Client: This site on an Hpt domain-containing protein from Eggerthellaceae mixes hydrophobic side chains with charged and polar ones. How does a minibinder cover the first kind while satisfying the rest?

The target is: MTTLEQAYHELGCDYEGVTNRLMGDALIARFVGKFFEDESFAKLGEALAAQDVKAAFMAAHTLKGVCQNLGLDNLYAPSSELTEVLRAGSLEGADELYAKVAAEYRKTKEVLTPCLQ

The starting binder is: QPLPDPEYAIDLRDKYRELNKDFFTILFLSYWLADDIVHKGKKIDKDIVEIMYNLLKREKGKVKLPEEPERVADIVLSALKKYLNA

Backbone model:
């Protein structure tokens, strides 16, 4: 059992599904590392603070898509929910959903970062 | 044909969500890697690029694709191949 496998399982994510597609830990680690360099999460927070619904939607949609393709289900779920609120052009409930996204983003980064070395 | 922004690949998966998930996962990740090369000028380990090129080529060949996702896959394959040959 690999450290990356333990991390995915701790996050409640489908490690086996991701490894079947990417053929091993090296590629998963590469793209997870790229995910943490991606600016979508920071842009989401900035856009929501500026009440820029369209910019927030674009950032949330990108974040959601990356999570979906990396099998990060814990982060995908609240990101998808936030994306749909913002798609409708609304900020109603967005702060609460963003708090969930931010909490899962921090947890995901904390759990996975040691695996990327 | 220029490489669009990665958001387009995310939208494409949603638009064709009944197609093979493995194809779209590989398409997005390959696309995202190609974006680093084309739009950000990053140097990427060619072994990684070659693996993604071969994975995308393989997944593209497994199913008959609508014109739009096939065209995008060909754009990404071309960008990765150009980098490998540089």
């Amino acid at each position: 059992m690999t450290t990356l496998e333990q991390a995915y399982h701790e996050l409640g994510c489908d490690y086996e599904g991701v490894t079947n597609r990417l053929m091993g830990d090296a590629l998963i680690a590469r793209f997870v590392g790229k995910f943490f360099e991606d600016e979508s999460f920071a842009k989401l927070g900035e856009a929501l603070a500026a009440q820029d619904v369209k910019a927030a939607f674009m950032a949330a949609h990108t974040l959601k898509g990356v999570c979906q393709n990396l099998g990060l289900d814990n982060l995908y779920a609240p990101s998808s929910e936030l994306t749909e609120v913002l798609r409708a052009g609304s900020l109603e409930g967005a702060d609460e959903l963003y708090a969930k996204v931010a909490a899962e983003y921090r947890k995901t980064k904390e759990v996975l970062t040691p695996c990327l070395q | 044909q220029p490489l669009p922004d990665p958001e387009y690949a995310i939208d494409l998966r949603d638009k064709y969500r009944e197609l093979n998930k493995d194809f779209f996962t590989i398409l997005f990740l390959s696309y995202w890697l190609a974006d680093d090369i084309v739009h950000k000028g990053k140097k990427i380990d060619k072994d990684i690029v070659e693996i993604m090129y071969n994975l995308l080529k393989r997944e593209k060949g497994k199913v008959k694709l609508p014109e739009e996702p096939e065209r995008v896959a060909d754009i990404v394959l071309s960008a990765l191949k150009k980098y490998l040959n540089a």

Consultant: We can compare each variant with the parent, meaning the best design so far. All structures and binding changes here are computed, not measured. Edits are on the binder, and the residues they touch are the target's.

Client: What about D14→W/W32→L? D14 in helix 1 forms a salt bridge with target K64, and W32 in helix 2 lies against F31, K34, F35, D38 and V66.

Consultant: Computed binding goes down sharply, and no reliable pose emerges. Leucine probably cannot cover the tryptophan's patch, though the lost charge may also matter.

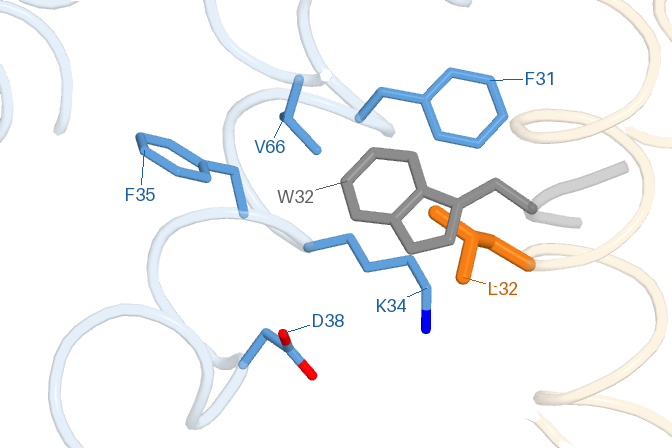
W32→L beside target F31, K34, F35, D38 and V66, with the old side chain gray, the new orange and target residues blue. Only one of the repeated predictions is pictured each time, with dashes for its possible hydrogen bonds; the text follows the consensus of the predictions, so the two can differ.

Client: And M52→F? This helix 3 methionine touches target L27 and F31.

Consultant: It is predicted to bind more weakly. Phenylalanine keeps both partners and adds L22, but helix 1 contacts rearrange. Perhaps the rigid ring seats the binder less well.

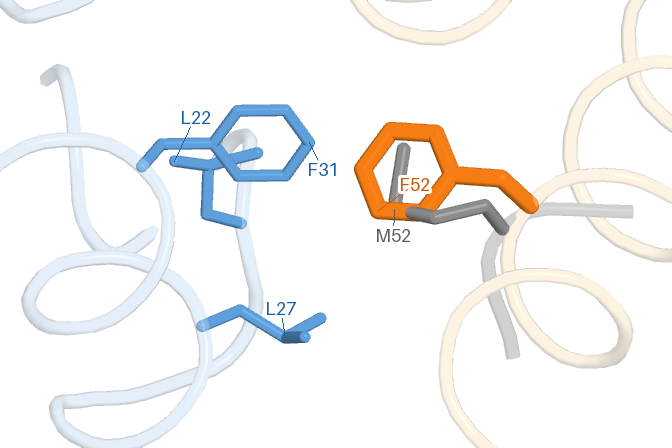
M52→F with target L22, L27 and F31.

Client: What of I48→V, where helix 3 meets target L27?

Consultant: That is predicted to bind more tightly, and becomes the parent. Valine rests on target R30 instead, and helix 2 resettles around target L22 and M23, suggesting a better overall fit.

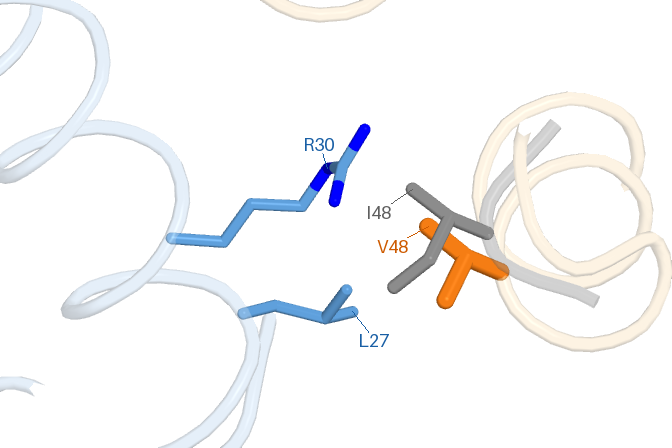
I48→V with target L27 and R30.

Client: How about E7→M/L55→D? E7 in helix 1 grazes target T62, and L55 in helix 3 grazes L22 and M23.

Consultant: Computed binding goes down. M7 reaches target M58 and H61, while D55 stays near L22 and M23. A charge beside those hydrophobic residues may outweigh the new packing.

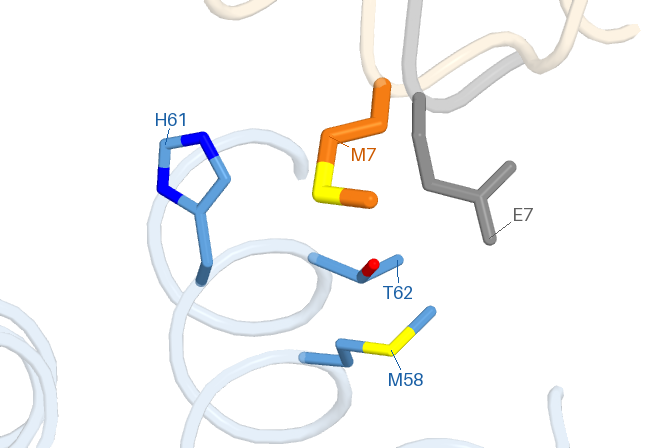
E7→M with target M58, H61 and T62.

Client: And D22→L/M52→W? D22 in helix 2 pairs with target R21 and touches L22, while M52 lies on M23 and F31.

Consultant: The pair is predicted to be very harmful, leaving no trustworthy pose. Crowding at 52 would fit the phenylalanine result, but neither edit is isolated.

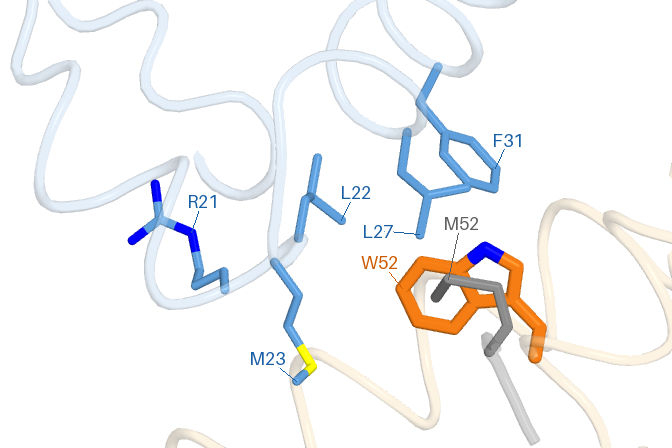
M52→W with target R21, L22, M23, L27 and F31.

Client: What does E7→T/I10→Y do? In helix 1, E7 skims target T62, and I10 covers T62 and G65.

Consultant: Computed binding goes up, so both edits join V48 in the parent. T7 makes only glancing contacts, while Y10 spans target H61, T62 and G65. The pose shifts, and binder D11 gains a backbone hydrogen bond with H61 and a salt bridge to R87. A flat ring may suit the space over glycine, though either edit could contribute.

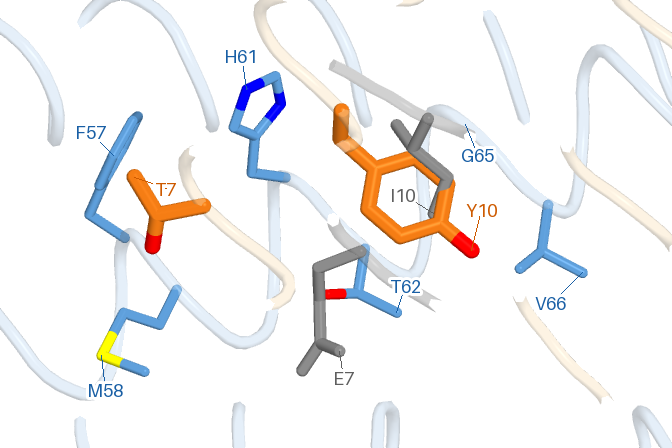
E7→T/I10→Y with target F57, M58, H61, T62, G65 and V66.

Client: And L33→M/D36→N in helix 2? L33 touches target F31 and K34, and D36 pairs with K34 near D38.

Consultant: This variant is predicted to bind more weakly. M33 keeps only F31, and N36 just brushes D38. Releasing K34 probably costs more than easing the repulsion from D38 returns.

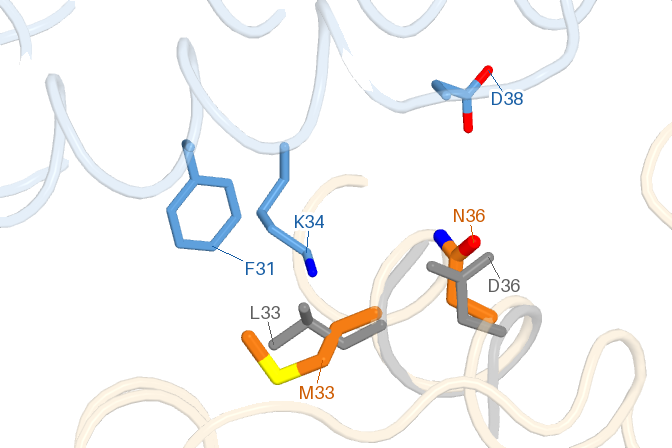
L33→M/D36→N with target F31, K34 and D38.

Client: What about K42→N/D47→E? Loop residue K42 pairs with target E39, and D47 in helix 3 with R30.

Consultant: It is predicted to be harmless, and the parent stays. Both salt bridges disappear, so these pairs may add little over contact with water.

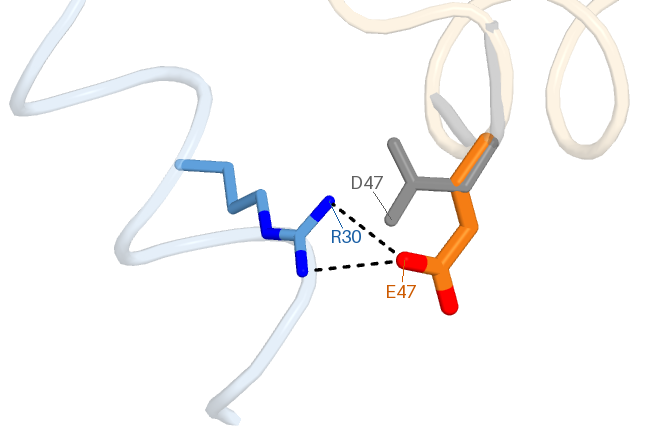
D47→E with target R30.

Client: And D22→W/I26→D in helix 2? D22 bridges to target R21, which I26 hardly reaches.

Consultant: Computed binding drops steeply. W22 leans on R21 and D26 takes over the salt bridge, but binder K40 and K42 now approach target K34. That repulsion, with packing lost elsewhere, may explain the fall.

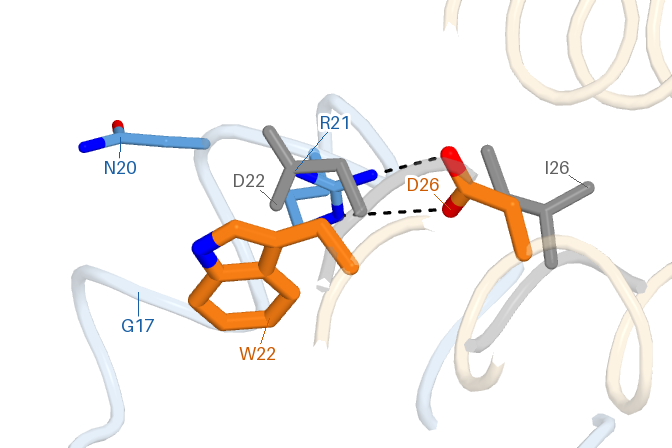
D22→W/I26→D with target G17, N20 and R21.

Client: What of D22→W/D36→W? These aspartates pair with target R21 and K34, respectively.

Consultant: That is predicted to be harmful. W22 spreads over target G17 through N20, and W36 touches K34, E37 and D38, hydrogen-bonding to the last. The added surface apparently cannot repay the lost salt bridges and contacts with target Q68.

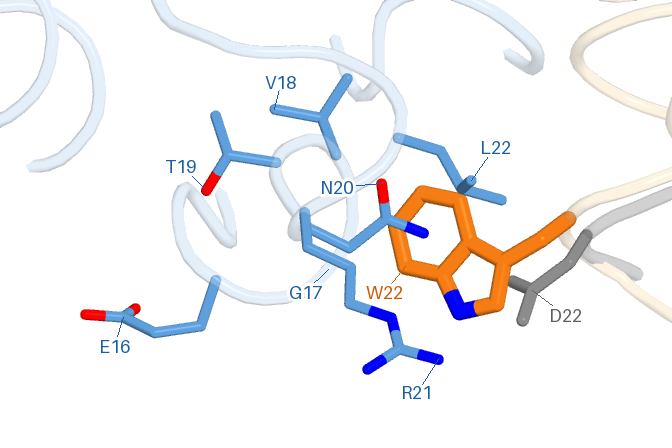
D22→W with target E16 through L22.

Client: How does L33→F/R58→F fare? L33 sits against target F31 and K34, and R58 in helix 3 grazes M23.

Consultant: It is predicted to bind far more weakly. F33 keeps only F31, F58 has no lasting partner, and binder D14 loses target K64. A ring at 33 might pry the binder out of position.

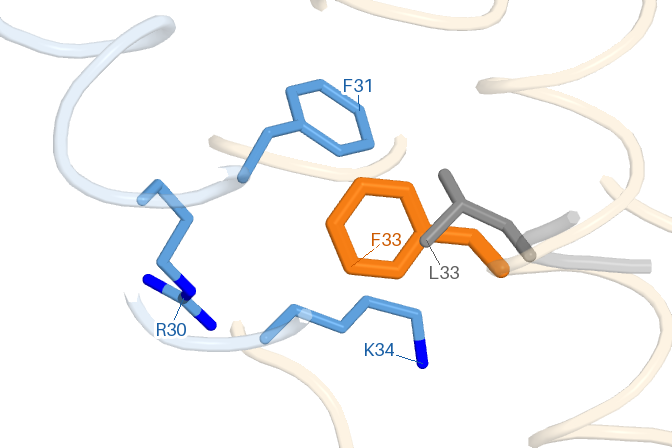
L33→F with target R30, F31 and K34.

Client: And R17→M/R58→M? Loop residue R17 touches target Q68 near the likewise positive R21, while R58 skims M23.

Consultant: Computed binding is about level, so the parent stands. M17 brushes target Q68 and N69, and M58 holds nothing steadily. Reduced repulsion may offset reduced packing.

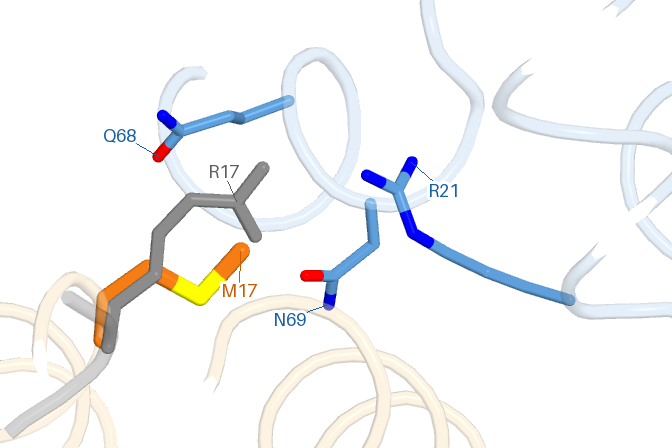
R17→M with target R21, Q68 and N69.

Client: What about R13→V? This helix 1 arginine lies along target G65 and Q68 and hydrogen-bonds to Q68 and N69.

Consultant: The edit is predicted to be harmless, but is not kept. Valine scarcely reaches N69, while binder R17 and T25 gain hydrogen bonds to it, possibly compensating.

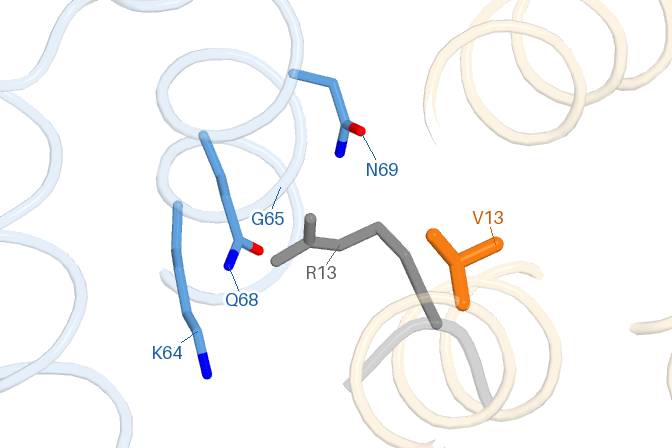
R13→V with target K64, G65, Q68 and N69.

Client: And R17→E/K21→Q? R17 rests on target Q68, and K21 in helix 2 grazes target R21.

Consultant: Computed binding goes far down. E17 finds no stable partner, Q21 brushes Q68, and binder D11 loses its R87 salt bridge and backbone bond with H61. The local contacts do not explain so large a loss.

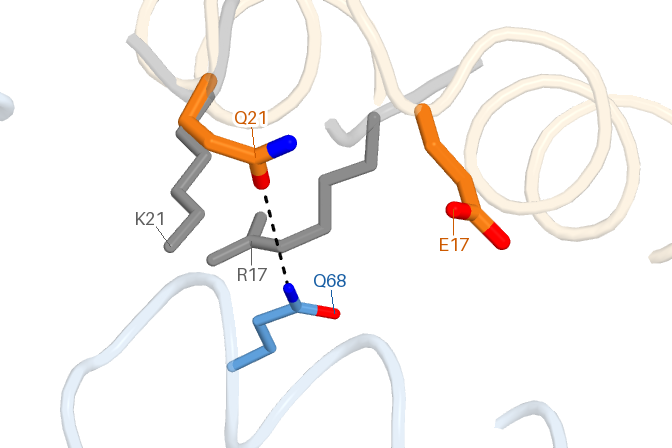
R17→E/K21→Q with target Q68, the old binder laid onto the new pose.

Client: What happens with D14→N/K40→L? D14 pairs with target K64, and K40 in helix 2 with E39.

Consultant: They are predicted to be very harmful together. Neither new residue holds the target, and binder D11 again loses R87. Both variants replacing D14 fare badly, suggesting its charge matters, though each carries another edit.

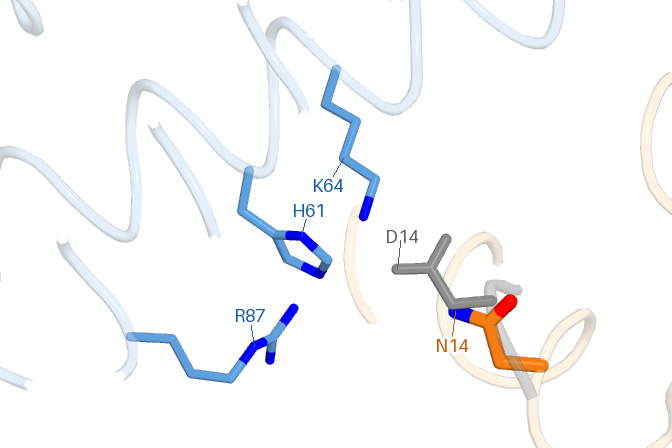
D14→N with target H61, K64 and R87.

Client: And D22→K/V48→L? D22 bridges to target R21, and V48 touches R30.

Consultant: This variant is predicted to bind more tightly and becomes the parent. K22 lies along target R21 and M23, L48 touches R30 and F31, and binder T25 gains a hydrogen bond to R21. Lysine's long hydrocarbon stem and leucine's reach may both help. Since valine also beats isoleucine, shape may matter more than size at 48.

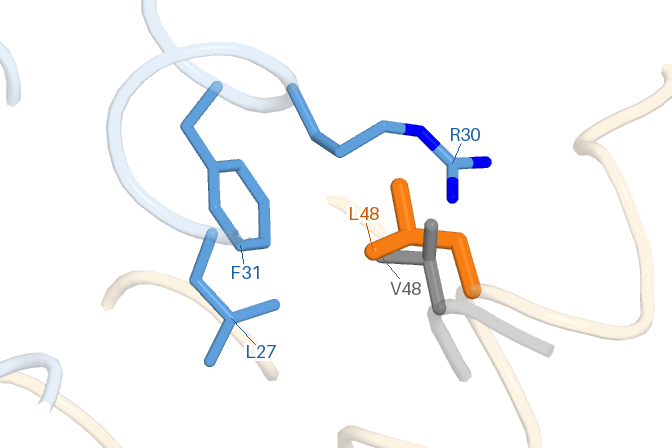
V48→L with target L27, R30 and F31.

Client: Which design is best overall?

Consultant: That one, carrying E7→T/I10→Y/D22→K/I48→L. It is predicted to bind far more tightly than the start, with a confidently modelled interface.

Its sequence is: QPLPDPTYAYDLRDKYRELNKKFFTILFLSYWLADDIVHKGKKIDKDLVEIMYNLLKREKGKVKLPEEPERVADIVLSALKKYLNA

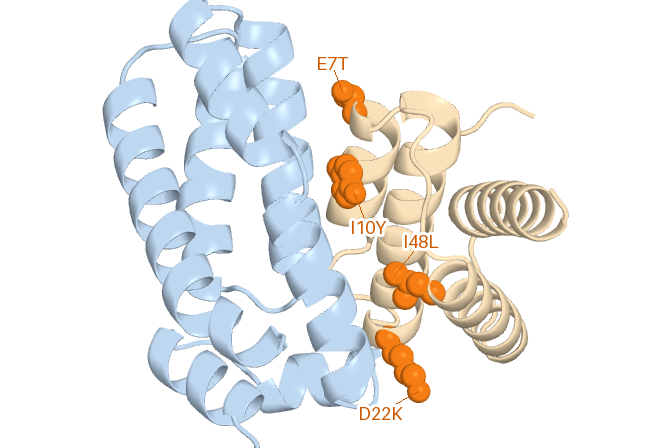
The final complex, with the target pale blue, the binder pale orange and side chains differing from the start as orange spheres.

Client: What does this target want from a binder?

Consultant: The predictions favor a hydrophobic center around target F31, made of binder W32, a flexible methionine at 52 and leucines at 29, 33 and 48. On helix 1, they favor tyrosine at 10 over target H61, T62 and G65, alongside threonine at 7. Aspartates at 11, 14 and 36 meet target R87, K64 and K34, respectively. Position 22 need not be acidic, and binder R13, K42 and D47 appear replaceable.

They disfavor aromatic rings at 22, 33 and 52, a smaller residue at 32, an acid at 55, and removing the charge at 14 or 36. Of these warnings, only the one at 52 rests on an isolated edit, so the others remain inferences from pairs.